A binder for this site on the DUF1858 domain-containing protein from Bacillota has to satisfy two kinds of chemistry at once. The largely helical surface mixes phenylalanines and aliphatic side chains, which favor burial, with glutamates and lysines, which need water or a polar partner. The binder here is a nanobody (VHH) that meets the site with its three loops, CDR1, CDR2 and CDR3.

Target sequence: MTVTKQSVIGDVLDYNVDTAEFFFAIGMHCLGCPASRGETIEEACAVHGTDADELVAKINEFLAAKAAGKN

Starting nanobody: QVQLVETGGGLVQAGGSLRLSCAASGRSFSLLSMAWFRQAPGTEREFVALISLGGRTNYADSVKGRFVISRDNDKNMAYLQMNSLKSEDTAIYYCGAADYIYNIYRVTESDIDYWGQGTQVTVSS

Predicted structure:
């Protein structure tokens, strides 16, 4: 999976639950509730005042390492 | 690039307390996992404590219940509160940062992307 600013947080979490660390890091408090799961990365970053491009880059770097077998 | 600077080291009596600070600069601190390692003479750096970017923590068995790691993202700081210090805690303490820690229950030196210069902690008996 390659994540973009338009990716929905619930879909990203369902793909790999360890991505939750990135959403907690930007200040999200509840990742299991319908409002959080339905937000795009761009929307969540705007609410929390963080750089969506930076967050997407870090998530994609993590997912690429996982696909290469890094544990 | 991330620069890390440790402060708060020094000489302390056994049973005493000391608080180490790590100031970070260069990148978004909230998106880094922060760790403390230590190195006594003649040994390799050993893991002490981790606080992940998401706020999860883990500790080496030798320090559990005595040391507390924390972070302040507004100030770009990580802290290590060291209580009930023992002579075996004597070491150079290093602040480390990683873009991601893949297993918080097994953290090694190779997981760390950025290192500070270290601060000496000496526990006298």
């Amino acid at each position: 999976m390659t994540v973009t600013k338009q990716s929905v947080i619930g879909d990203v979490l369902d793909y790999n639950v360890d991505t939750a660390e990135f959403f907690f890091a930007i200040g999200m408090h509840c990742l299991g509730c319908p409002a959080s799961r339905g937000e795009t990365i761009e929307e969540a970053c705007a609410v929390h005042g963080t750089d969506a491009d930076e967050l997407v880059a870090k998530i994609n770097e993590f997912l690429a390492a996982k696909a290469a077998g890094k544990n | 690039q991330v620069q890390l600077v440790e402060t708060g080291g020094g000489l302390v009596q056994a049973g005493g307390s000391l608080r180490l600070s790590c100031a970070a600069s260069g990148r978004s601190f909230s998106l880094l996992s922060m760790a403390w390692f230590r190195q006594a003479p003649g040994t390799e750096r050993e893991f002490v404590a981790l606080i992940s970017l998401g706020g999860r923590t883990n500790y080496a068995d030798s320090v559990k219940g005595r040391f507390v790691i924390s972070r302040d993202n507004d100030k770009n700081m990580a802290y290590l509160q060291m209580n009930s210090l023992k002579s075996e805690d004597t070491a150079i303490y290093y602040c480390g940062a990683a873009d991601y820690i893949y297993n918080i229950y097994r953290v090694t030196e190779s997981d760390i992307d950025y290192w500070g210069q270290g601060t000496q902690v000496t526990v006298s008996s």

Residues are numbered sequentially along each chain, not by an antibody convention. Each design is made from the best one so far, called the parent, and compared with it. Every structure and binding outcome described here is computed rather than measured.

## Design 1: Y102R

In CDR3, Y102 rests against the target's F62, A65, K70 and N71. As long as Y102R is included, the binder is predicted to underperform the parent. The arginine cannot be placed reliably, but a flexible cation is plausibly a poor substitute for a ring between a phenylalanine and a lysine.

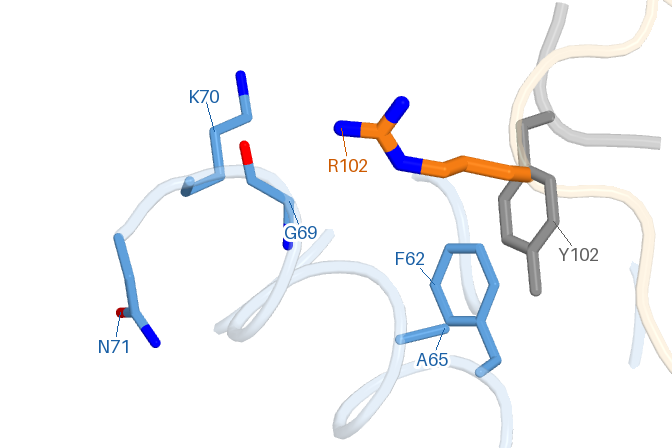
Y102R beside target F62, A65, K70 and N71, with the old side chain gray, the new one orange and target residues blue. The close-ups each come from a single predicted structure, whose polar contacts are dashed; the text goes by what most predictions agree on, which may be fewer bonds.

## Design 2: L31R

L31, in CDR1, packs against E54, L55 and K58 on a target helix. L31R seems to diminish predicted affinity. No dependable geometry emerges for the arginine. Although it could in principle pair with target E54, it probably sacrifices compact nonpolar packing and brings a like charge close to target K58.

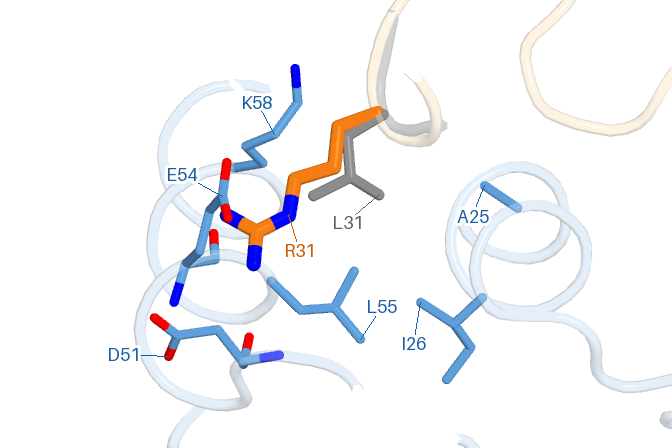
L31R laid onto the parent's pose, near target E54, L55 and K58.

## Design 3: G54L

The backbone of G54 in CDR2 forms a hydrogen bond with target E21. If we introduce G54L, what we see is looser predicted binding. The leucine's position is uncertain. Glycine takes little room and allows unusual backbone angles, and the loop may need either property to approach E21.

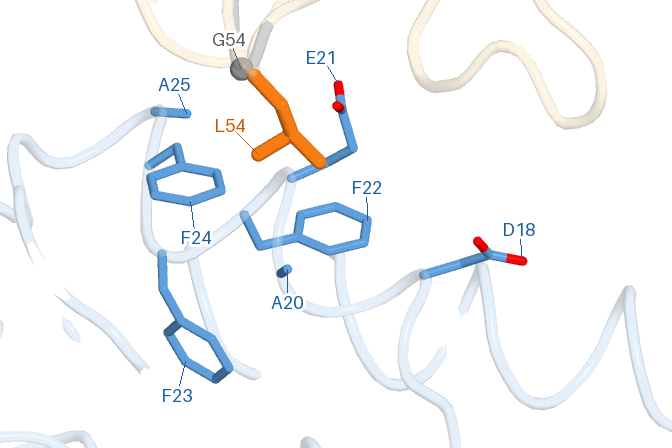
G54L laid onto the parent's pose, near target E21, F22, F24 and A25.

## Design 4: R56I

R56I replaces a CDR2 arginine that only grazes target E21. The computed consequence is that binding worsens. The isoleucine has no well-defined placement, and so slight an original contact explains little, though a positive charge may help near a glutamate even without close packing.

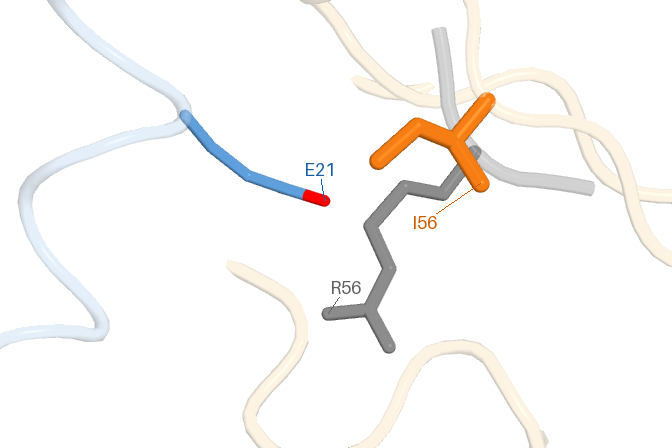
R56I beside target E21.

## Design 5: L53M

L53 in CDR2 lies against target E21, F22 and A25. With L53M included, the binder is expected to outbind the parent, and the edit is carried forward. Methionine touches the same residues, while the binder's Y102 trades its contact with target A65 for one with K66. The contacts alone do not explain the gain, but an unbranched, flexible chain may fit this patch more comfortably.

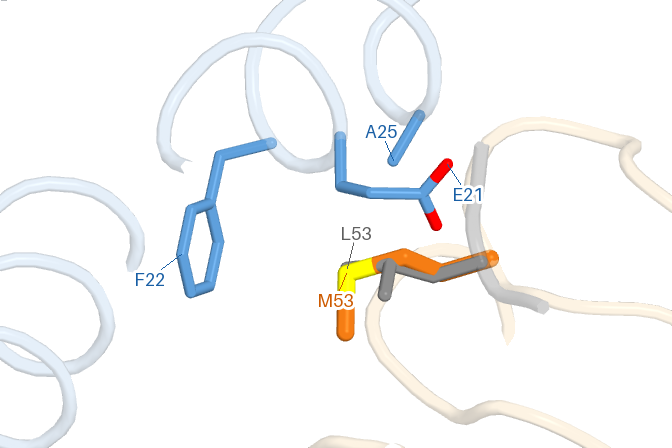
L53M against target E21, F22 and A25.

## Design 6: Y102T

The parent's Y102 now touches target F62, K66, K70 and N71. Y102T appears to lower the modelled affinity. Where the threonine settles is unclear. It retains a hydroxyl group, but its short, branched side chain probably cannot span the surface that the ring covers.

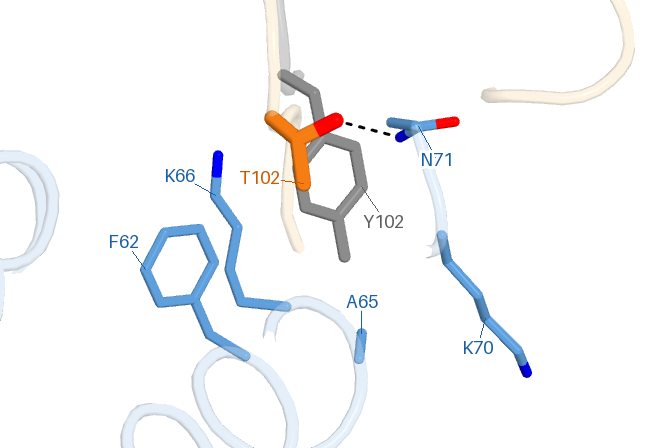
Y102T near target F62, K66, K70 and N71.

## Design 7: S30K

S30 in CDR1 makes only glancing contact with target A25. If we introduce S30K, the prediction is tighter binding, so this edit joins L53M in the parent. The lysine lies against target I26 and forms hydrogen bonds with T50 and the backbone of H48. Its length is the likely advantage: the methylene chain offers packing while carrying an amino group to acceptors beyond the reach of serine.

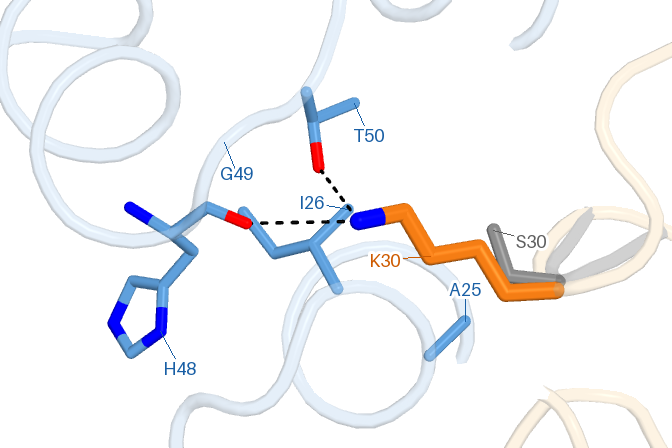
S30K among target A25, I26, H48 and T50.

## Design 8: L31H

L31H alters the CDR1 leucine that contacts target E54, L55 and K58 and now also makes a backbone hydrogen bond to K58. In consequence, predicted binding worsens greatly. The histidine cannot be located with confidence. Its flat, polar ring presumably matches the hydrocarbon parts of these side chains less well than leucine does.

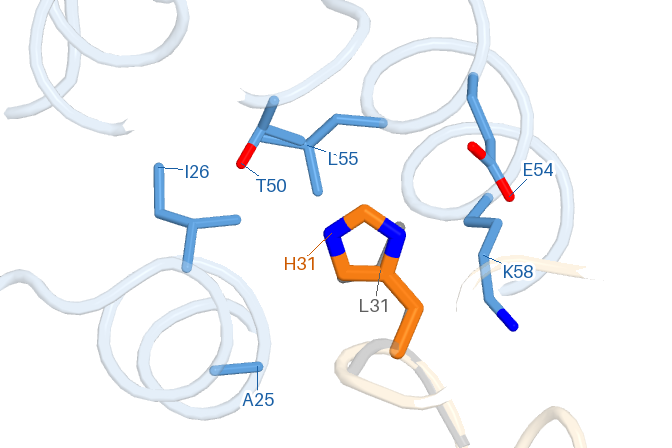
L31H laid onto the parent's pose, near target E54, L55 and K58.

## Design 9: S28K

S28 in CDR1 is hydrogen-bonded to target E54. As long as it carries S28K, the binder is predicted to fall far short of the parent. The lysine leans on E54 without a hydrogen bond or salt bridge, although the binder's D99 gains a backbone hydrogen bond to target K58. Opposite charges do not guarantee a good pair, and the short serine probably suits the distance better.

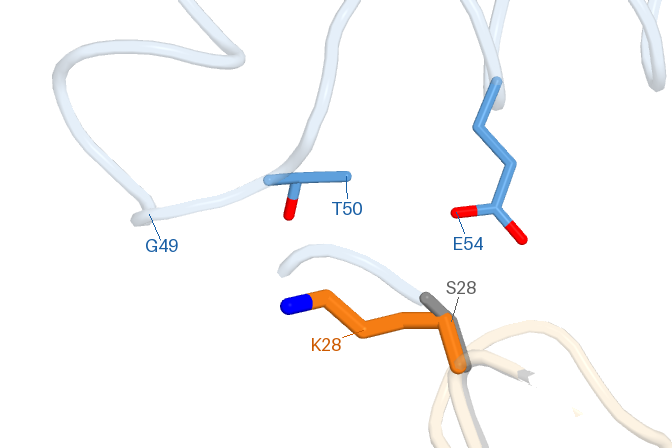
S28K beside target G49, T50 and E54.

## Design 10: L31G

L31G removes the CDR1 side chain that sits against target E54, L55 and K58. The edit seems to diminish computed affinity sharply. No trustworthy arrangement is found for the glycine. It likely leaves the target helix uncovered and makes the loop more flexible, which could also disturb the backbone bond to K58.

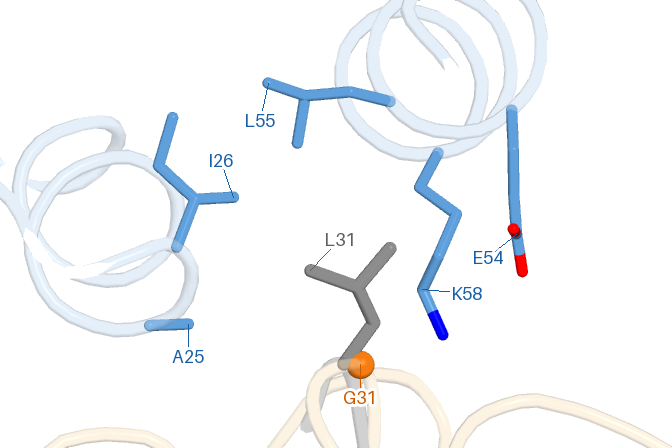
L31G laid onto the parent's pose, near target E54, L55 and K58.

## Design 11: M53I

M53 in CDR2 covers target E21, F22 and A25. If we introduce M53I, we can expect much looser binding. The isoleucine's contacts are unresolved. Since the two residues are hydrophobic and similar in size, shape is the likely cause: isoleucine branches next to the backbone, where there may be little room.

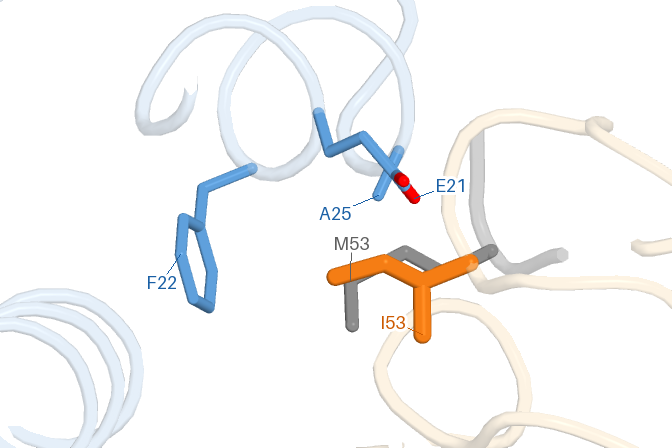
M53I near target E21, F22 and A25.

## Design 12: D99W

D99W replaces the CDR3 aspartate that forms a salt bridge with target K58. The modelled consequence is that binding becomes far weaker. The tryptophan has no reliable position. It cannot form the ion pair, but the bulk of its indole ring at the edge of the helix may matter as much or more.

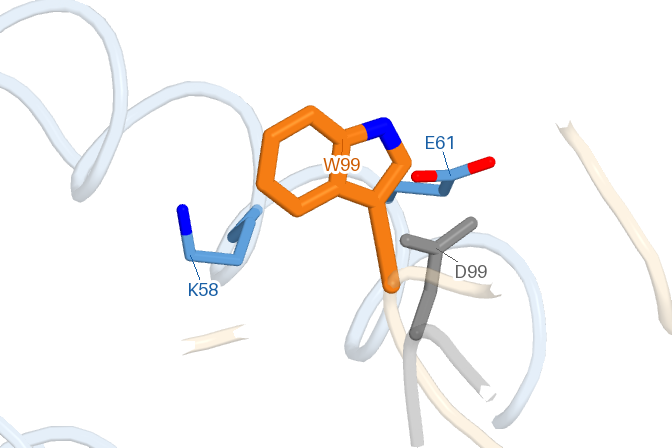
D99W beside target K58 and E61.

## Design 13: Y100S

Y100 in CDR3 packs against target E21, F22 and F62 and forms a hydrogen bond with the backbone of D18. With Y100S included, the binder is expected to trail the parent by a wide margin. The serine bonds to target E61 and the binder's D99 gains a backbone bond to K58, but the binder's Y102 loses target K66, K70 and N71. New polar contacts apparently cannot repay the packing lost on the phenylalanines and nearby.

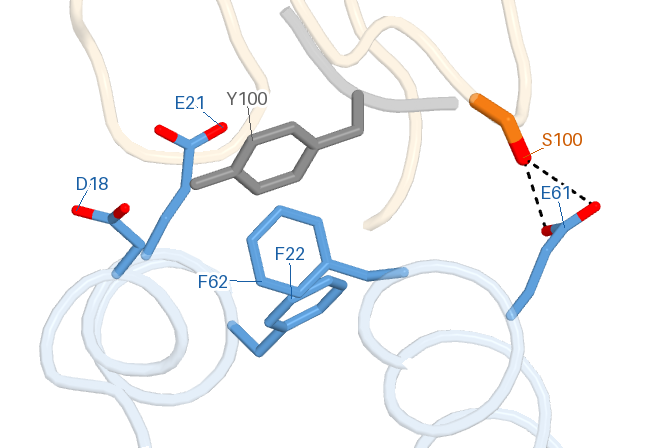
Y100S among target D18, E21, F22, E61 and F62.

## Design 14: Y102A

Y102A leaves a methyl group in place of the CDR3 side chain that meets target F62, K66, K70 and N71. It appears to reduce predicted affinity severely. The alanine's placement is in doubt, but the result agrees with the arginine and threonine edits in suggesting that this position needs the broad face of a ring.

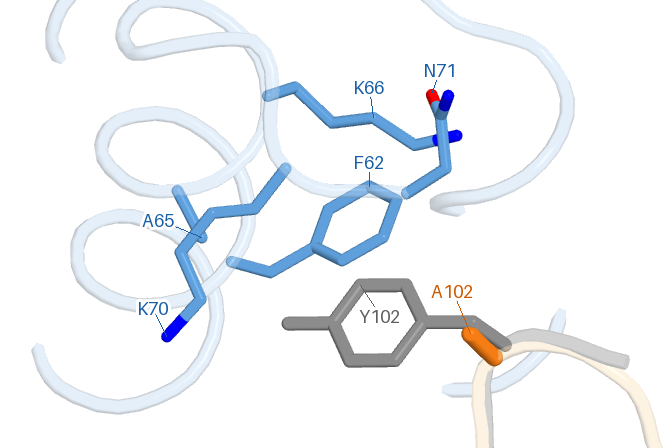
Y102A near target F62, K66, K70 and N71.

## Design 15: Y100R

The parent's Y100 lies on target E21, F22 and F62 and bonds to the D18 backbone. If we introduce Y100R, what we see is far looser computed binding. The arginine's contacts cannot be assigned. Despite the acidic residues nearby, holding a charged group against the phenylalanines probably costs too much in lost hydration.

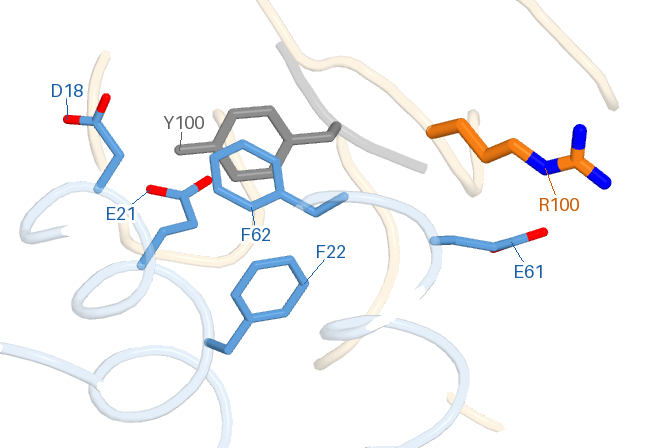
Y100R among target D18, E21, F22, E61 and F62.

## Design 16: Y100W

Y100W enlarges the CDR3 ring that touches target E21, F22 and F62 and bonds to the D18 backbone. The predicted consequence is that binding worsens markedly. Tryptophan keeps these packing partners and also rests on D18, but the hydrogen bond is gone. A larger, rigid ring may fit the space awkwardly even while touching all the same residues.

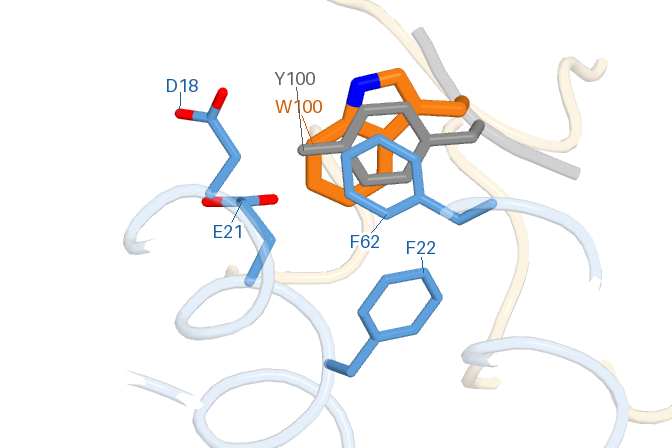
Y100W against target D18, E21, F22 and F62.

## Design 17: R56S

In the present parent, R56 of CDR2 forms a salt bridge with target E21. As long as R56S is included, the binder is predicted to underperform the parent. Serine scarcely reaches the glutamate. Together with the isoleucine result, this suggests that the position benefits from a long, positively charged side chain.

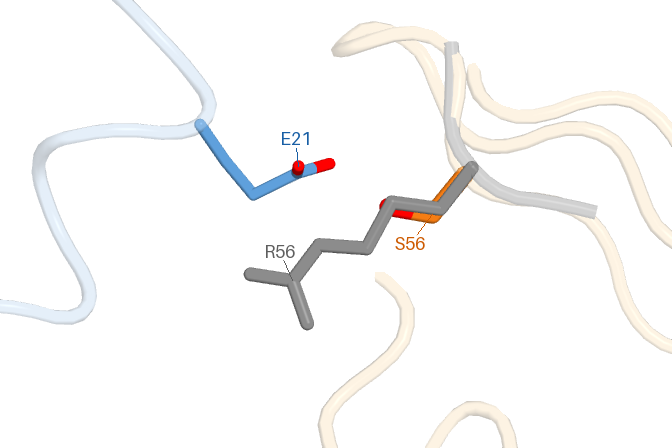
R56S beside target E21.

## Design 18: Y100M

Y100M puts a flexible thioether in place of the CDR3 tyrosine that bonds to the target's D18 backbone and covers E21, F22 and F62. The edit seems to enhance predicted affinity, and it is carried forward.

Methionine keeps target F22 and F62 and exchanges D18 and E21 for K58 and E61. Elsewhere in the binder, M53 gains contact with target K58, D99 swaps its salt bridge to that lysine for a backbone hydrogen bond, and Y102 packs against target A65 instead of K66 and N71. Neither aromaticity nor the D18 bond therefore appears essential at position 100. An adaptable nonpolar chain probably covers the phenylalanines while letting the loops settle around K58.

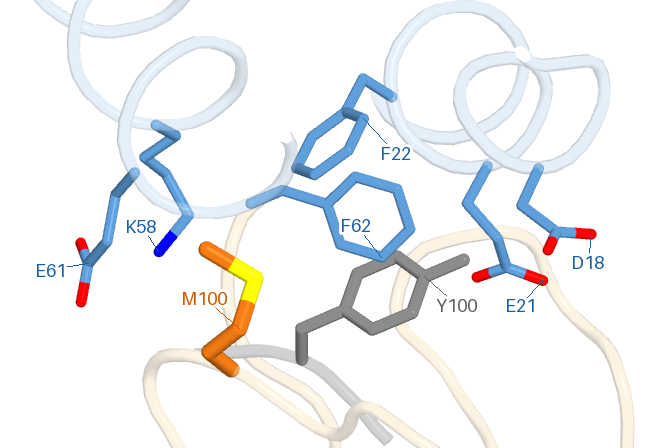
Y100M among target E21, F22, K58, E61 and F62.

## Design 19: K30L

K30 in CDR1 rests on target T50 and forms hydrogen bonds with it and with the H48 backbone. If we introduce K30L, the prediction is looser binding, so the lysine stays. Leucine only brushes target A25 and T50, and the binder's M53 loses its contact with target K58. Hydrocarbon alone is apparently no substitute for the reach and polar tip of lysine.

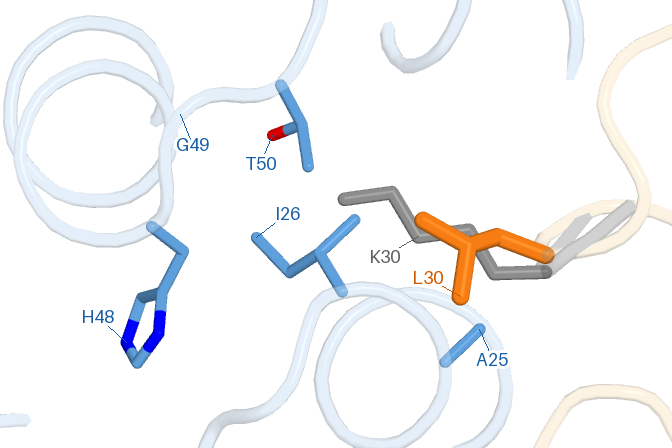
K30L near target A25, I26, H48 and T50.

## What the target wants from a binder

The best design overall is Design 18, which carries S30K/L53M/Y100M. It is predicted to bind far better than the starting nanobody, and its interface is modelled with moderate confidence.

Final nanobody: QVQLVETGGGLVQAGGSLRLSCAASGRSFKLLSMAWFRQAPGTEREFVALISMGGRTNYADSVKGRFVISRDNDKNMAYLQMNSLKSEDTAIYYCGAADMIYNIYRVTESDIDYWGQGTQVTVSS

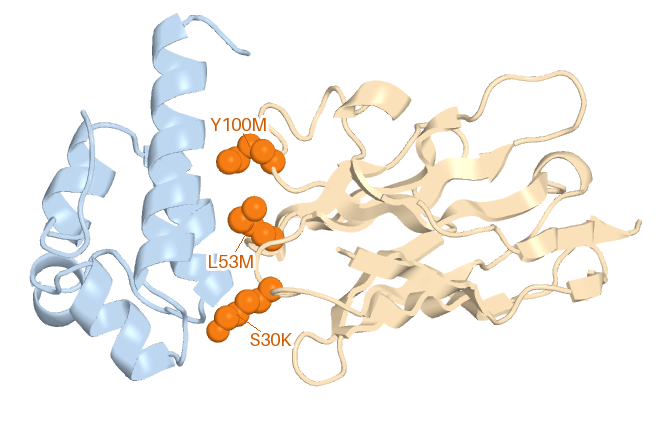
The whole final complex, with the target pale blue, the binder pale orange and the side chains that differ from the start as orange spheres.

The predictions favor nonpolar side chains of the proper shape over the target's F22, A25 and F62. Methionine does best among the residues tried at binder positions 53 and 100, and tyrosine does best at 102. The binder's L31 completes the packing against target E54 and K58.

Around this core, the predictions favor polar groups whose reach matches their partners. The binder's K30 extends to target H48 and T50, while its S52, G54 backbone and R56 converge on target E21. Aspartate is preferred to tryptophan at binder position 99, beside target K58. Serine is preferred to lysine at 28, although its bond to target E54 is not among the final contacts.

The changes to avoid in the binder, on this computed evidence, are branching next to the backbone at 53, added bulk at 54, 99 or 100, charged or small residues at 31, 100 and 102, histidine at 31, and loss of the long cationic side chains at 30 and 56.